Side-chain changes in a nanobody against a DUF2442 protein

The target is a DUF2442 domain-containing protein from Acidimicrobiales, possibly a single domain of it.

Target sequence: MDASRPPQAVEVQARQPFKLWIRFDDGVSGIVDLAEWSTRGVFTAWSDVSFFRTAHVRPYGAIAWGQDDALELDPTSMYMDLTGKSFEDLHPKPWPDLVS

Starting nanobody, numbered sequentially: EVQLVESGGGLVQPGGSLRLSCAASGVTFFLNIMGWFRQAPGKGREFVATHDLMINGPRTNYADSVKGRFTISRDNAGNSVYLQMNSLRAEDTAVYYCLFYTFGLRSPGEEYDYWGQGTQVTVSS

In silico complex, binder last:
């Protein structure tokens, strides 16, 4: 497994209410609860149950909803929640210098 | 595109305090990480602190060298992050860079991080 990039989602299932079961390409899987976000901005679309059930994985591992992928999320934050890994844990390469 | 503006740097005596601010603009905010890295002359960039806006609620992370002295926080809108730096030491002297890391969709191998121009913090007697 290449530890220099975040694991990618490979499977997702919508679960009621406002939950996703997600499996990543490294074998990590679990349930994330999206309810707190369901009243915020574009995520209010999730209150339509038929829309929420369209959850699927796109190429490169993004989670998307709708037939035209009208709403998408990168699941890396979900991976961090499931595993407890930090931002630093997911970026093993030395950071490039910003000062010349 | 995301634009980051840092402020609050300056010159302070050992034991003093400074408060850094970073304001983000220019894009719809999904779940994200904002925080601070620092770089002293001749050294690599060092992690300082992050405020992670996560599905399960916010969490904070600190480098061991700053725990108990620095506190990261974010405004209610989530567009700005602050670093309260207390009990400053000469070793804290560096350019402090604001990080904005978005969980947005990108091609494989692309970075999701945005960096400010930096603000100088100098701790000297």
């Amino acid at each position: 497994m290449d530890a220099s990039r975040p694991p990618q989602a490979v499977e997702v299932q919508a679960r009621q209410p406002f939950k996703l079961w997600i499996r990543f390409d490294d074998g990590v899987s679990g349930i994330v609860d999206l309810a707190e976000w369901s009243t915020r901005g574009v995520f209010t679309a999730w209150s339509d149950v038929s829309f929420f059930r369209t959850a699927h994985v796109r190429p490169y591992g993004a989670i998307a909803w709708g037939q035209d992928d009208a709403l998408e999320l990168d699941p890396t934050s979900m991976y961090m929640d499931l595993t407890g890994k930090s931002f630093e844990d997911l970026h093993p390469k030395p950071w490039p210098d910003l000062v010349s | 595109e995301v634009q980051l503006v840092e402020s609050g740097g300056g010159l302070v005596q050992p034991g003093g305090s400074l408060r850094l601010s970073c304001a983000a603009s220019g894009v719809t905010f999904f779940l994200n990480i904002m925080g601070w890295f620092r770089q002293a002359p001749g050294k690599g960039r060092e992690f300082v602190a992050t405020h992670d806006l996560m599905i399960n609620g916010p969490r904070t992370n600190y480098a061991d060298s700053v725990k108990g002295r620095f506190t990261i926080s974010r405004d209610n809108a989530g567009n700005s992050v602050y670093l309260q730096m207390n009990s400053l030491r000469a070793e804290d002297t560096a350019v402090y860079y604001c990080l904005f890391y978005t969980f947005g969709l990108r091609s494989p191998g692309e970075e999701y991080d945005y960096w400010g121009q930096g603000t100088q913090v100098t701790v000297s007697s």

All structures and outcomes here come from computation, and none from measurement.

Were the binder to take on Phe30→Tyr + Asn56→Lys + Tyr112→His, the predicted result would be about the same binding as the starting design, which stays the reference. In CDR1, Tyr30 keeps target Phe43 and trades Leu73 for Val42 and Leu71. In CDR2, Lys56 forms a salt bridge with target Asp81, but backbone hydrogen bonds to that residue disappear, so gains and losses may cancel. His112 makes no steady contact.

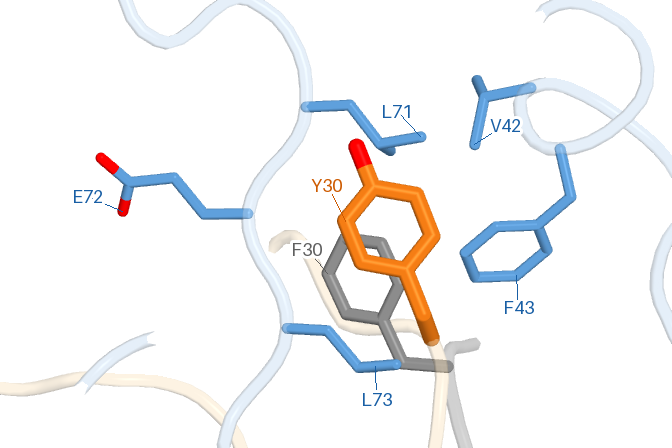
Phe30→Tyr near target Val42, Phe43, Leu71 and Leu73, with the old side chain gray, the new one orange and the target blue. In every panel, a dashed line is a polar contact in that particular model; some don't hold up in repeat predictions, and the text doesn't count them.

With Leu31→Asn + Ile55→Thr + Arg59→Lys, the binder appears in the model to bind less tightly, and no reliable pose emerges. In the reference, Leu31 lies against target Trp37, Ile55 against Leu34 and Met78, and Arg59 hydrogen-bonds to the Lys85 backbone. Putting polar groups on those greasy surfaces is a plausible cost.

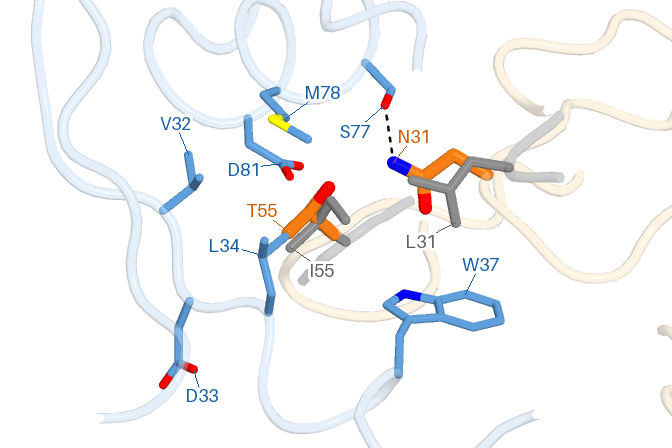
Ile55→Thr and Leu31→Asn with target Leu34, Trp37, Met78 and Asp81.

Applied to the reference, Phe30→Gly + Ile33→Val + Leu53→Ile is predicted to be roughly neutral and is not kept. Gly30 gives up target Phe43 and Leu73, but binder Phe29 takes over both, which may explain the tolerance. Val33 still touches target Phe87, and Ile53 picks up Trp37.

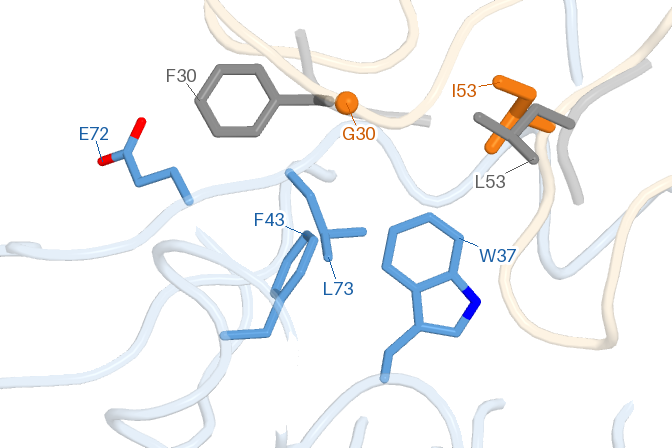
Phe30→Gly and Leu53→Ile with target Trp37, Phe43 and Leu73.

With Leu31→Ser + Ile33→Ala + Phe103→Leu introduced, predicted affinity falls and the pose becomes uncertain. All three shrink hydrophobic side chains that touch the target. Phe103, in CDR3, has the broadest footprint, covering target Asp74, Thr76, Ser77 and Met80, though its share of the loss is unknown.

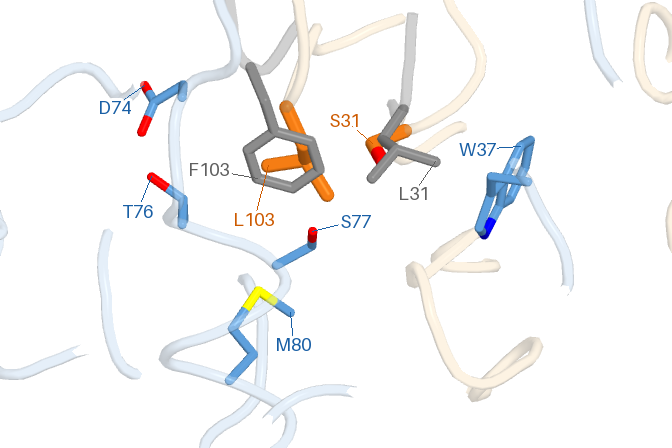
Phe103→Leu and Leu31→Ser with target Trp37, Asp74, Ser77 and Met80.

Next is Ile55→Leu + Phe103→Lys + Leu105→Phe, probably looser than the reference by prediction, with no dependable pose. Leu105 only grazes target Glu72, so the likelier costs are reshaping the side chain against target Leu34 and Met78 or replacing the ring against Met80 with a charged chain.

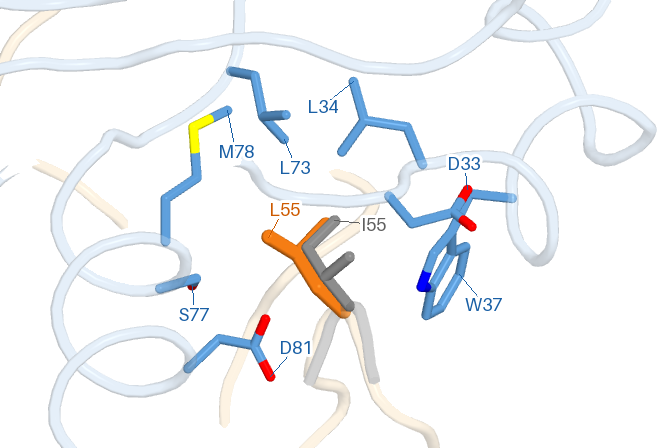
Ile55→Leu with target Leu34, Trp37, Met78 and Asp81.

Leu53→Ile + Arg106→Leu + Pro108→Gly versus the reference: computed to be about equivalent, so the reference stays. Ile53 again reaches target Trp37 without evident benefit. The two CDR3 positions have no lasting target contact before or after.

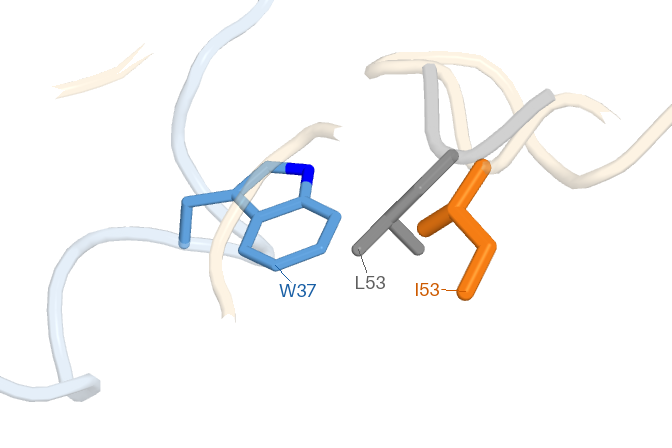
Leu53→Ile beside target Trp37.

Were the binder to take on Met54→Thr + Gly57→Arg + Gly104→Tyr, binding would be expected to improve, and this becomes the reference. Thr54 keeps target Ser77 and Met80 and hydrogen-bonds to Asp81. Arg57 also engages Asp81, through packing and a backbone hydrogen bond. Where Gly104 only brushed target Asp74, Tyr104 covers Val42, Phe43, Leu71 and Leu73. Burying that hydrophobic patch is an appealing explanation, but the three changes share the credit.

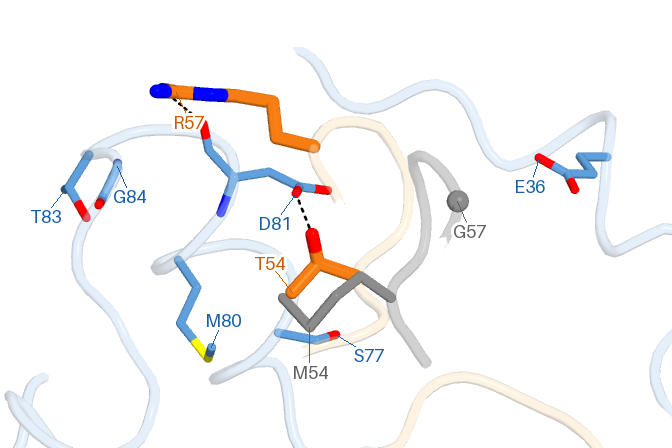
Met54→Thr and Gly57→Arg with target Ser77, Met80 and Asp81.

With Phe29→Tyr + Arg59→Pro + Phe103→Gly, the binder appears by prediction to hold less tightly, and its pose shifts. Position 29 leaves target Trp37 and Arg40, and Pro59 loses the hydrogen bond to the Gly84 backbone. Gly103 retains a backbone hydrogen bond to target Asp74 but none of the ring's packing, suggesting that the side chain matters too.

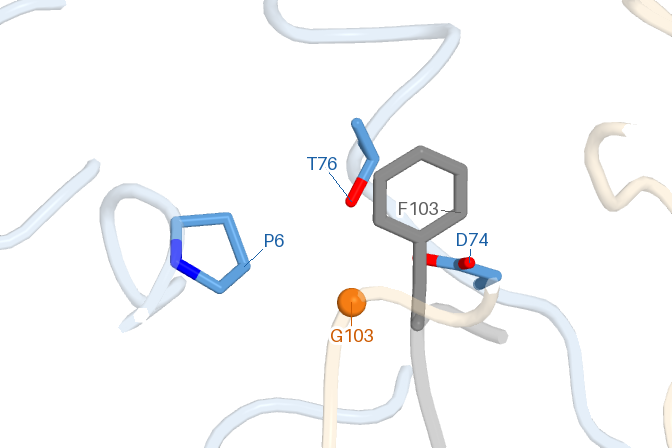
Phe103→Gly near target Asp74 and Thr76, with the old binder laid onto the new pose.

Applied to the reference, Ile55→His + Arg59→Trp strongly disfavors predicted binding and yields no trustworthy pose. Ile55 sits among target Val32, Leu34, Trp37 and Met78, a greasy site that probably suits a polar ring poorly. Trp59 is also unlikely to reproduce arginine's bond to the target backbone.

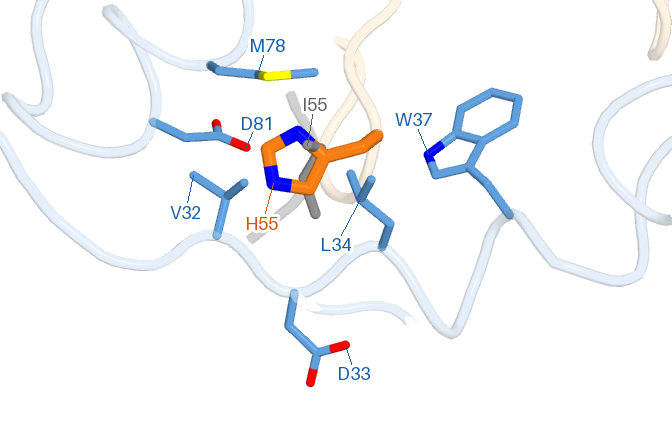
Ile55→His with target Val32, Leu34, Trp37 and Met78.

With Phe29→Glu + Phe30→Tyr + Arg59→Ala introduced, computed affinity falls sharply and the binder cannot be placed with confidence. Tyr30 was tolerated earlier, albeit in another background. That points tentatively to the charge replacing a ring against target Trp37, or to losing arginine's contact with target Gly84.

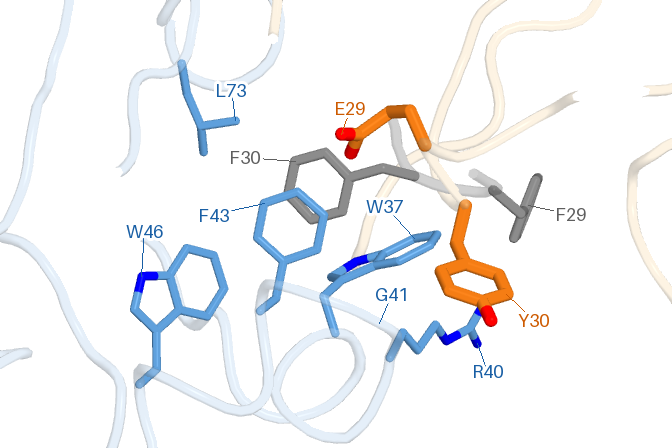
Phe30→Tyr and Phe29→Glu near target Trp37, Arg40 and Phe43, with the variant laid onto the earlier pose.

Next is Phe30→Arg + Asp113→Trp, predicted to be far looser than the reference, again without a settled pose. Arg30 replaces a ring against target Trp37 and Phe43 and could be repelled by nearby Arg40. Trp113 adds bulk where aspartate only skimmed target Trp95. Either could be responsible.

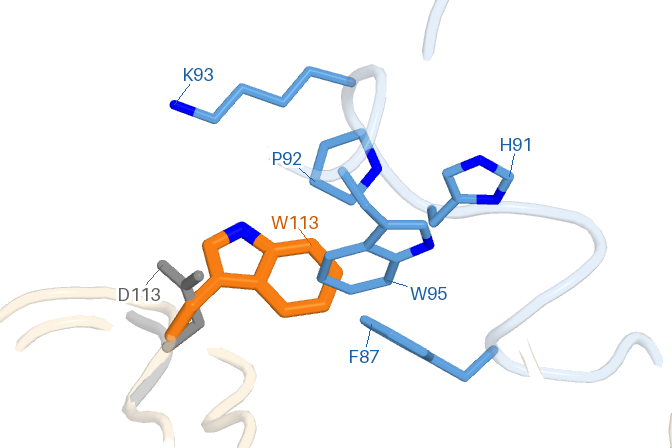
Asp113→Trp near target Phe87, His91 and Trp95, with the variant laid onto the earlier pose.

Asp52→Glu + Leu105→Arg versus the reference: stronger by prediction, and carried forward. Glu52, in CDR2, keeps its contact with target Met80 and its hydrogen bond to the Phe87 backbone, and the longer chain also reaches Ser86. Arg105 makes only slight contact with target Glu72, though their opposite charges may help.

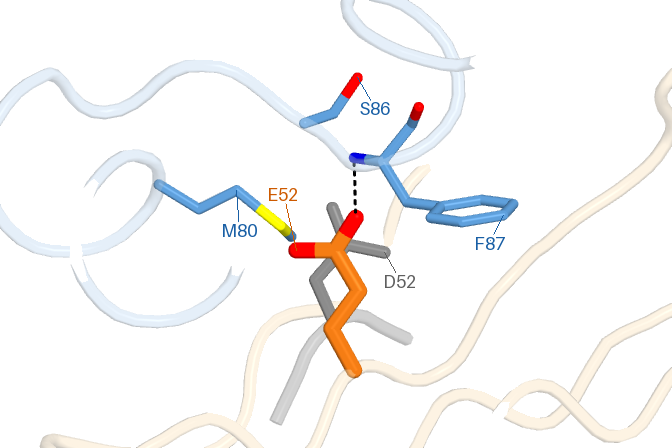
Asp52→Glu with target Met80, Ser86 and Phe87.

Were the binder to take on Phe30→Met + Ile33→Leu, the expected result would be weaker binding. Met30 keeps target Trp37 and Phe43 and adds Arg40, while Leu33 still meets Phe87. Binder Tyr104 loses target Leu71, but other contacts form, so the contacts do not clearly explain the drop.

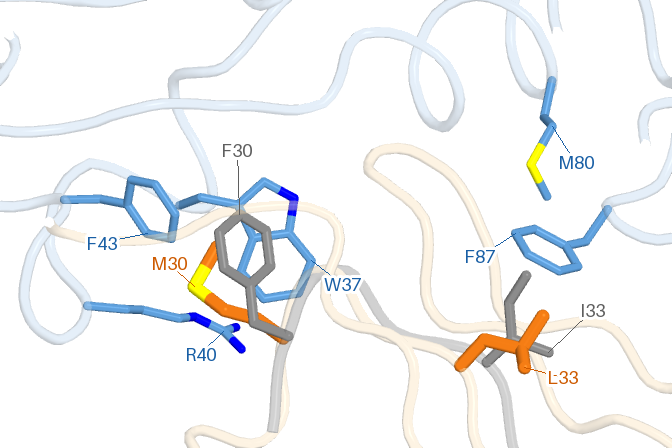
Phe30→Met and Ile33→Leu with target Trp37, Arg40, Phe43 and Phe87.

With Phe29→Ser + Phe30→Ser, the modelled binder appears to hold less tightly. Phe29 has no steady contact in this reference, but Ser30 gives up packing on target Trp37 and Phe43, and binder Tyr104 loses Phe43 and Leu71. Unlike in the Gly30 design, no neighboring ring remains to fill in, which may matter.

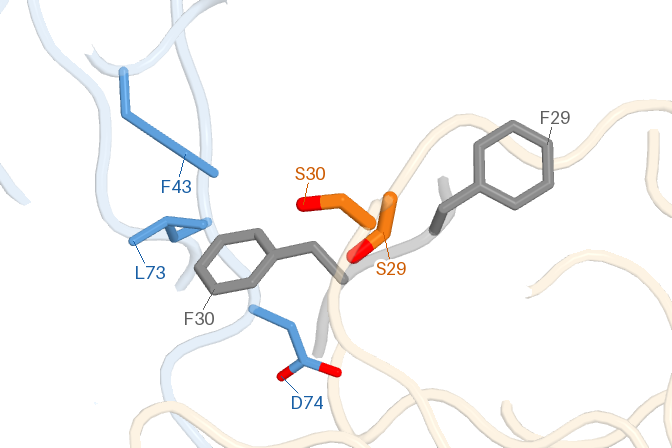
Phe30→Ser and Phe29→Ser near target Phe43, Leu73 and Asp74, with the old binder laid onto the new pose.

Applied to the reference, Ile33→Val + Glu111→Pro favors predicted binding, and both are kept. Val33 preserves the contact with target Phe87, and position 111 stays off the target. In the framework, binder Arg45 gains a hydrogen bond to the target Pro96 backbone, and binder Tyr97 meets target Leu98. Proline might stiffen CDR3, but the changed residues' contacts offer no explanation.

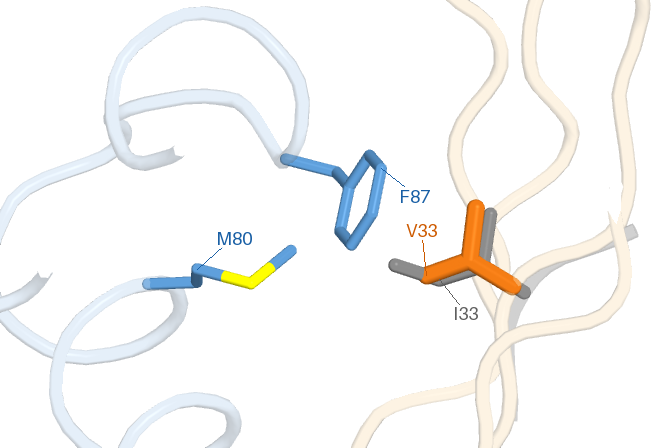
Ile33→Val with target Met80 and Phe87.

With Phe30→Ser + Thr54→Pro + Pro58→Glu introduced, predicted affinity falls. Ser30 only brushes target Trp37 and Phe43, where the ring packed against both and Arg40. Pro54 keeps target Ser77 but loses Met80 and the hydrogen bond to Asp81, which binder Asn56 now bonds instead. Position 58 stays clear of the target.

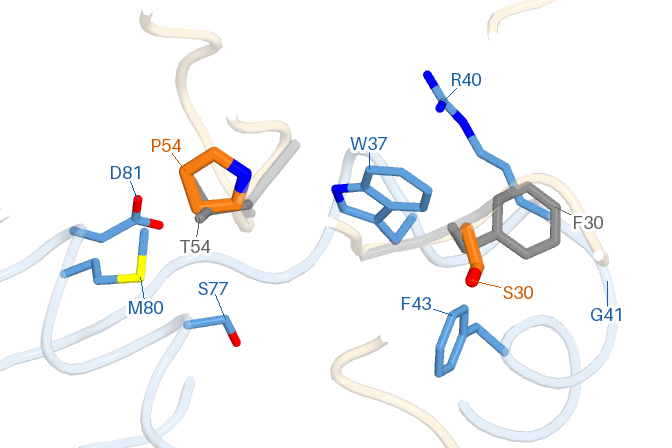
Thr54→Pro and Phe30→Ser with target Trp37, Phe43, Ser77, Met80 and Asp81.

Next is Leu31→Gly + Thr54→Pro + Pro108→Gly, probably tighter by prediction, and it becomes the reference. Gly31 sheds packing on target Trp37 and Leu73, so leucine is evidently dispensable here, and Gly108 makes no steady contact. Pro54 now holds both target Ser77 and Met80. Binder Ile55 loses backbone hydrogen bonds but gains target Met78, while binder Asn56 bonds to target Asp81 and the Asp33 backbone. CDR2 may simply sit better, and the previous loss looks more attributable to Ser30 or Glu58 than to Pro54 alone.

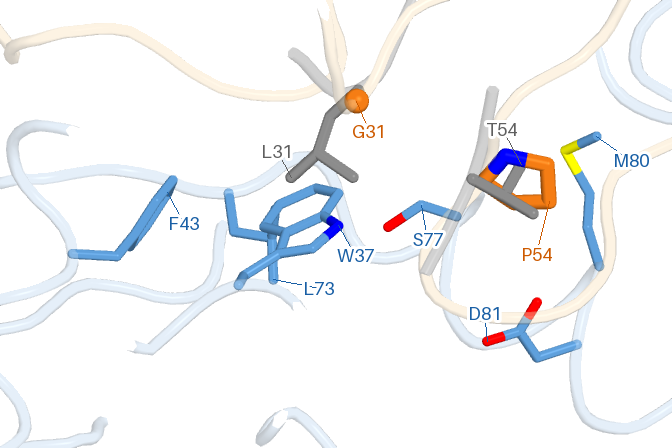
Thr54→Pro and Leu31→Gly with target Trp37, Leu73, Ser77 and Met80.

Phe30→His + Ile55→Arg + Phe103→Tyr versus the reference: much weaker by prediction. Arg55 gains a salt bridge with target Asp81 and a hydrogen bond to Ser77 but abandons Val32 and Met78. His30 loses target Trp37 and Phe43, and Tyr103 loses Met80. The new polar bonds apparently cannot repay the lost hydrophobic packing.

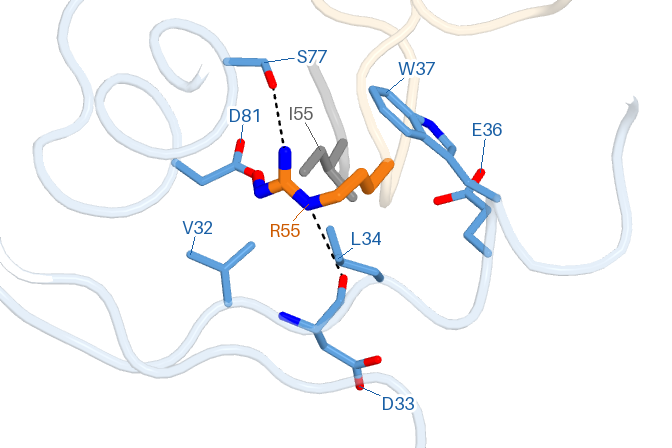
Ile55→Arg with target Val32, Leu34, Trp37, Ser77 and Asp81.

The best design overall is the one that added Leu31→Gly + Thr54→Pro + Pro108→Gly. It also carries Ile33→Val + Asp52→Glu + Gly57→Arg + Gly104→Tyr + Leu105→Arg + Glu111→Pro. It is predicted to bind far better than the start, with a confidently modelled interface.

Final sequence: EVQLVESGGGLVQPGGSLRLSCAASGVTFFGNVMGWFRQAPGKGREFVATHELPINRPRTNYADSVKGRFTISRDNAGNSVYLQMNSLRAEDTAVYYCLFYTFYRRSGGEPYDYWGQGTQVTVSS

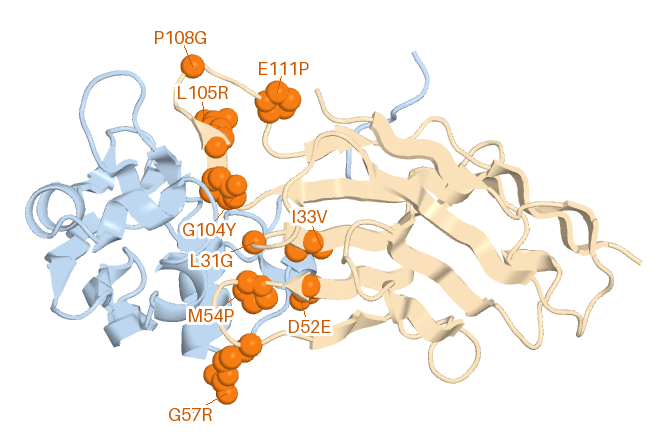
The final complex, with the target pale blue, the binder pale orange and side chains that differ from the start as orange spheres.

The predictions favor hydrophobic side chains on this target's greasy patches: binder Ile55 against target Val32, Leu34, Trp37 and Met78, Phe103 against Ser77 and Met80, Tyr104 against Val42, Phe43, Leu71 and Leu73, and Phe30 against Trp37 and Phe43. Binder Val33 and Tyr101 meet target Phe87, while framework Phe37, Arg45 and Trp115 gather around target Trp95.

Around those patches, the favored design uses polar partners: binder Asn56 and Arg57 at target Asp81, Glu52 and Arg59 bonding to the target backbone, and Arg105 in a salt bridge with target Glu72. Glycine is accommodated at binder positions 31 and 108, and proline at 54 and 111.

The predictions argue against replacing binder Ile55, Phe103 or Arg59, since every design that does so fares worse, and against replacing Phe30 once Tyr104 is present. Above all, they discourage trading hydrophobic packing for polar contacts. Because every change comes with others, these remain inferences from combinations.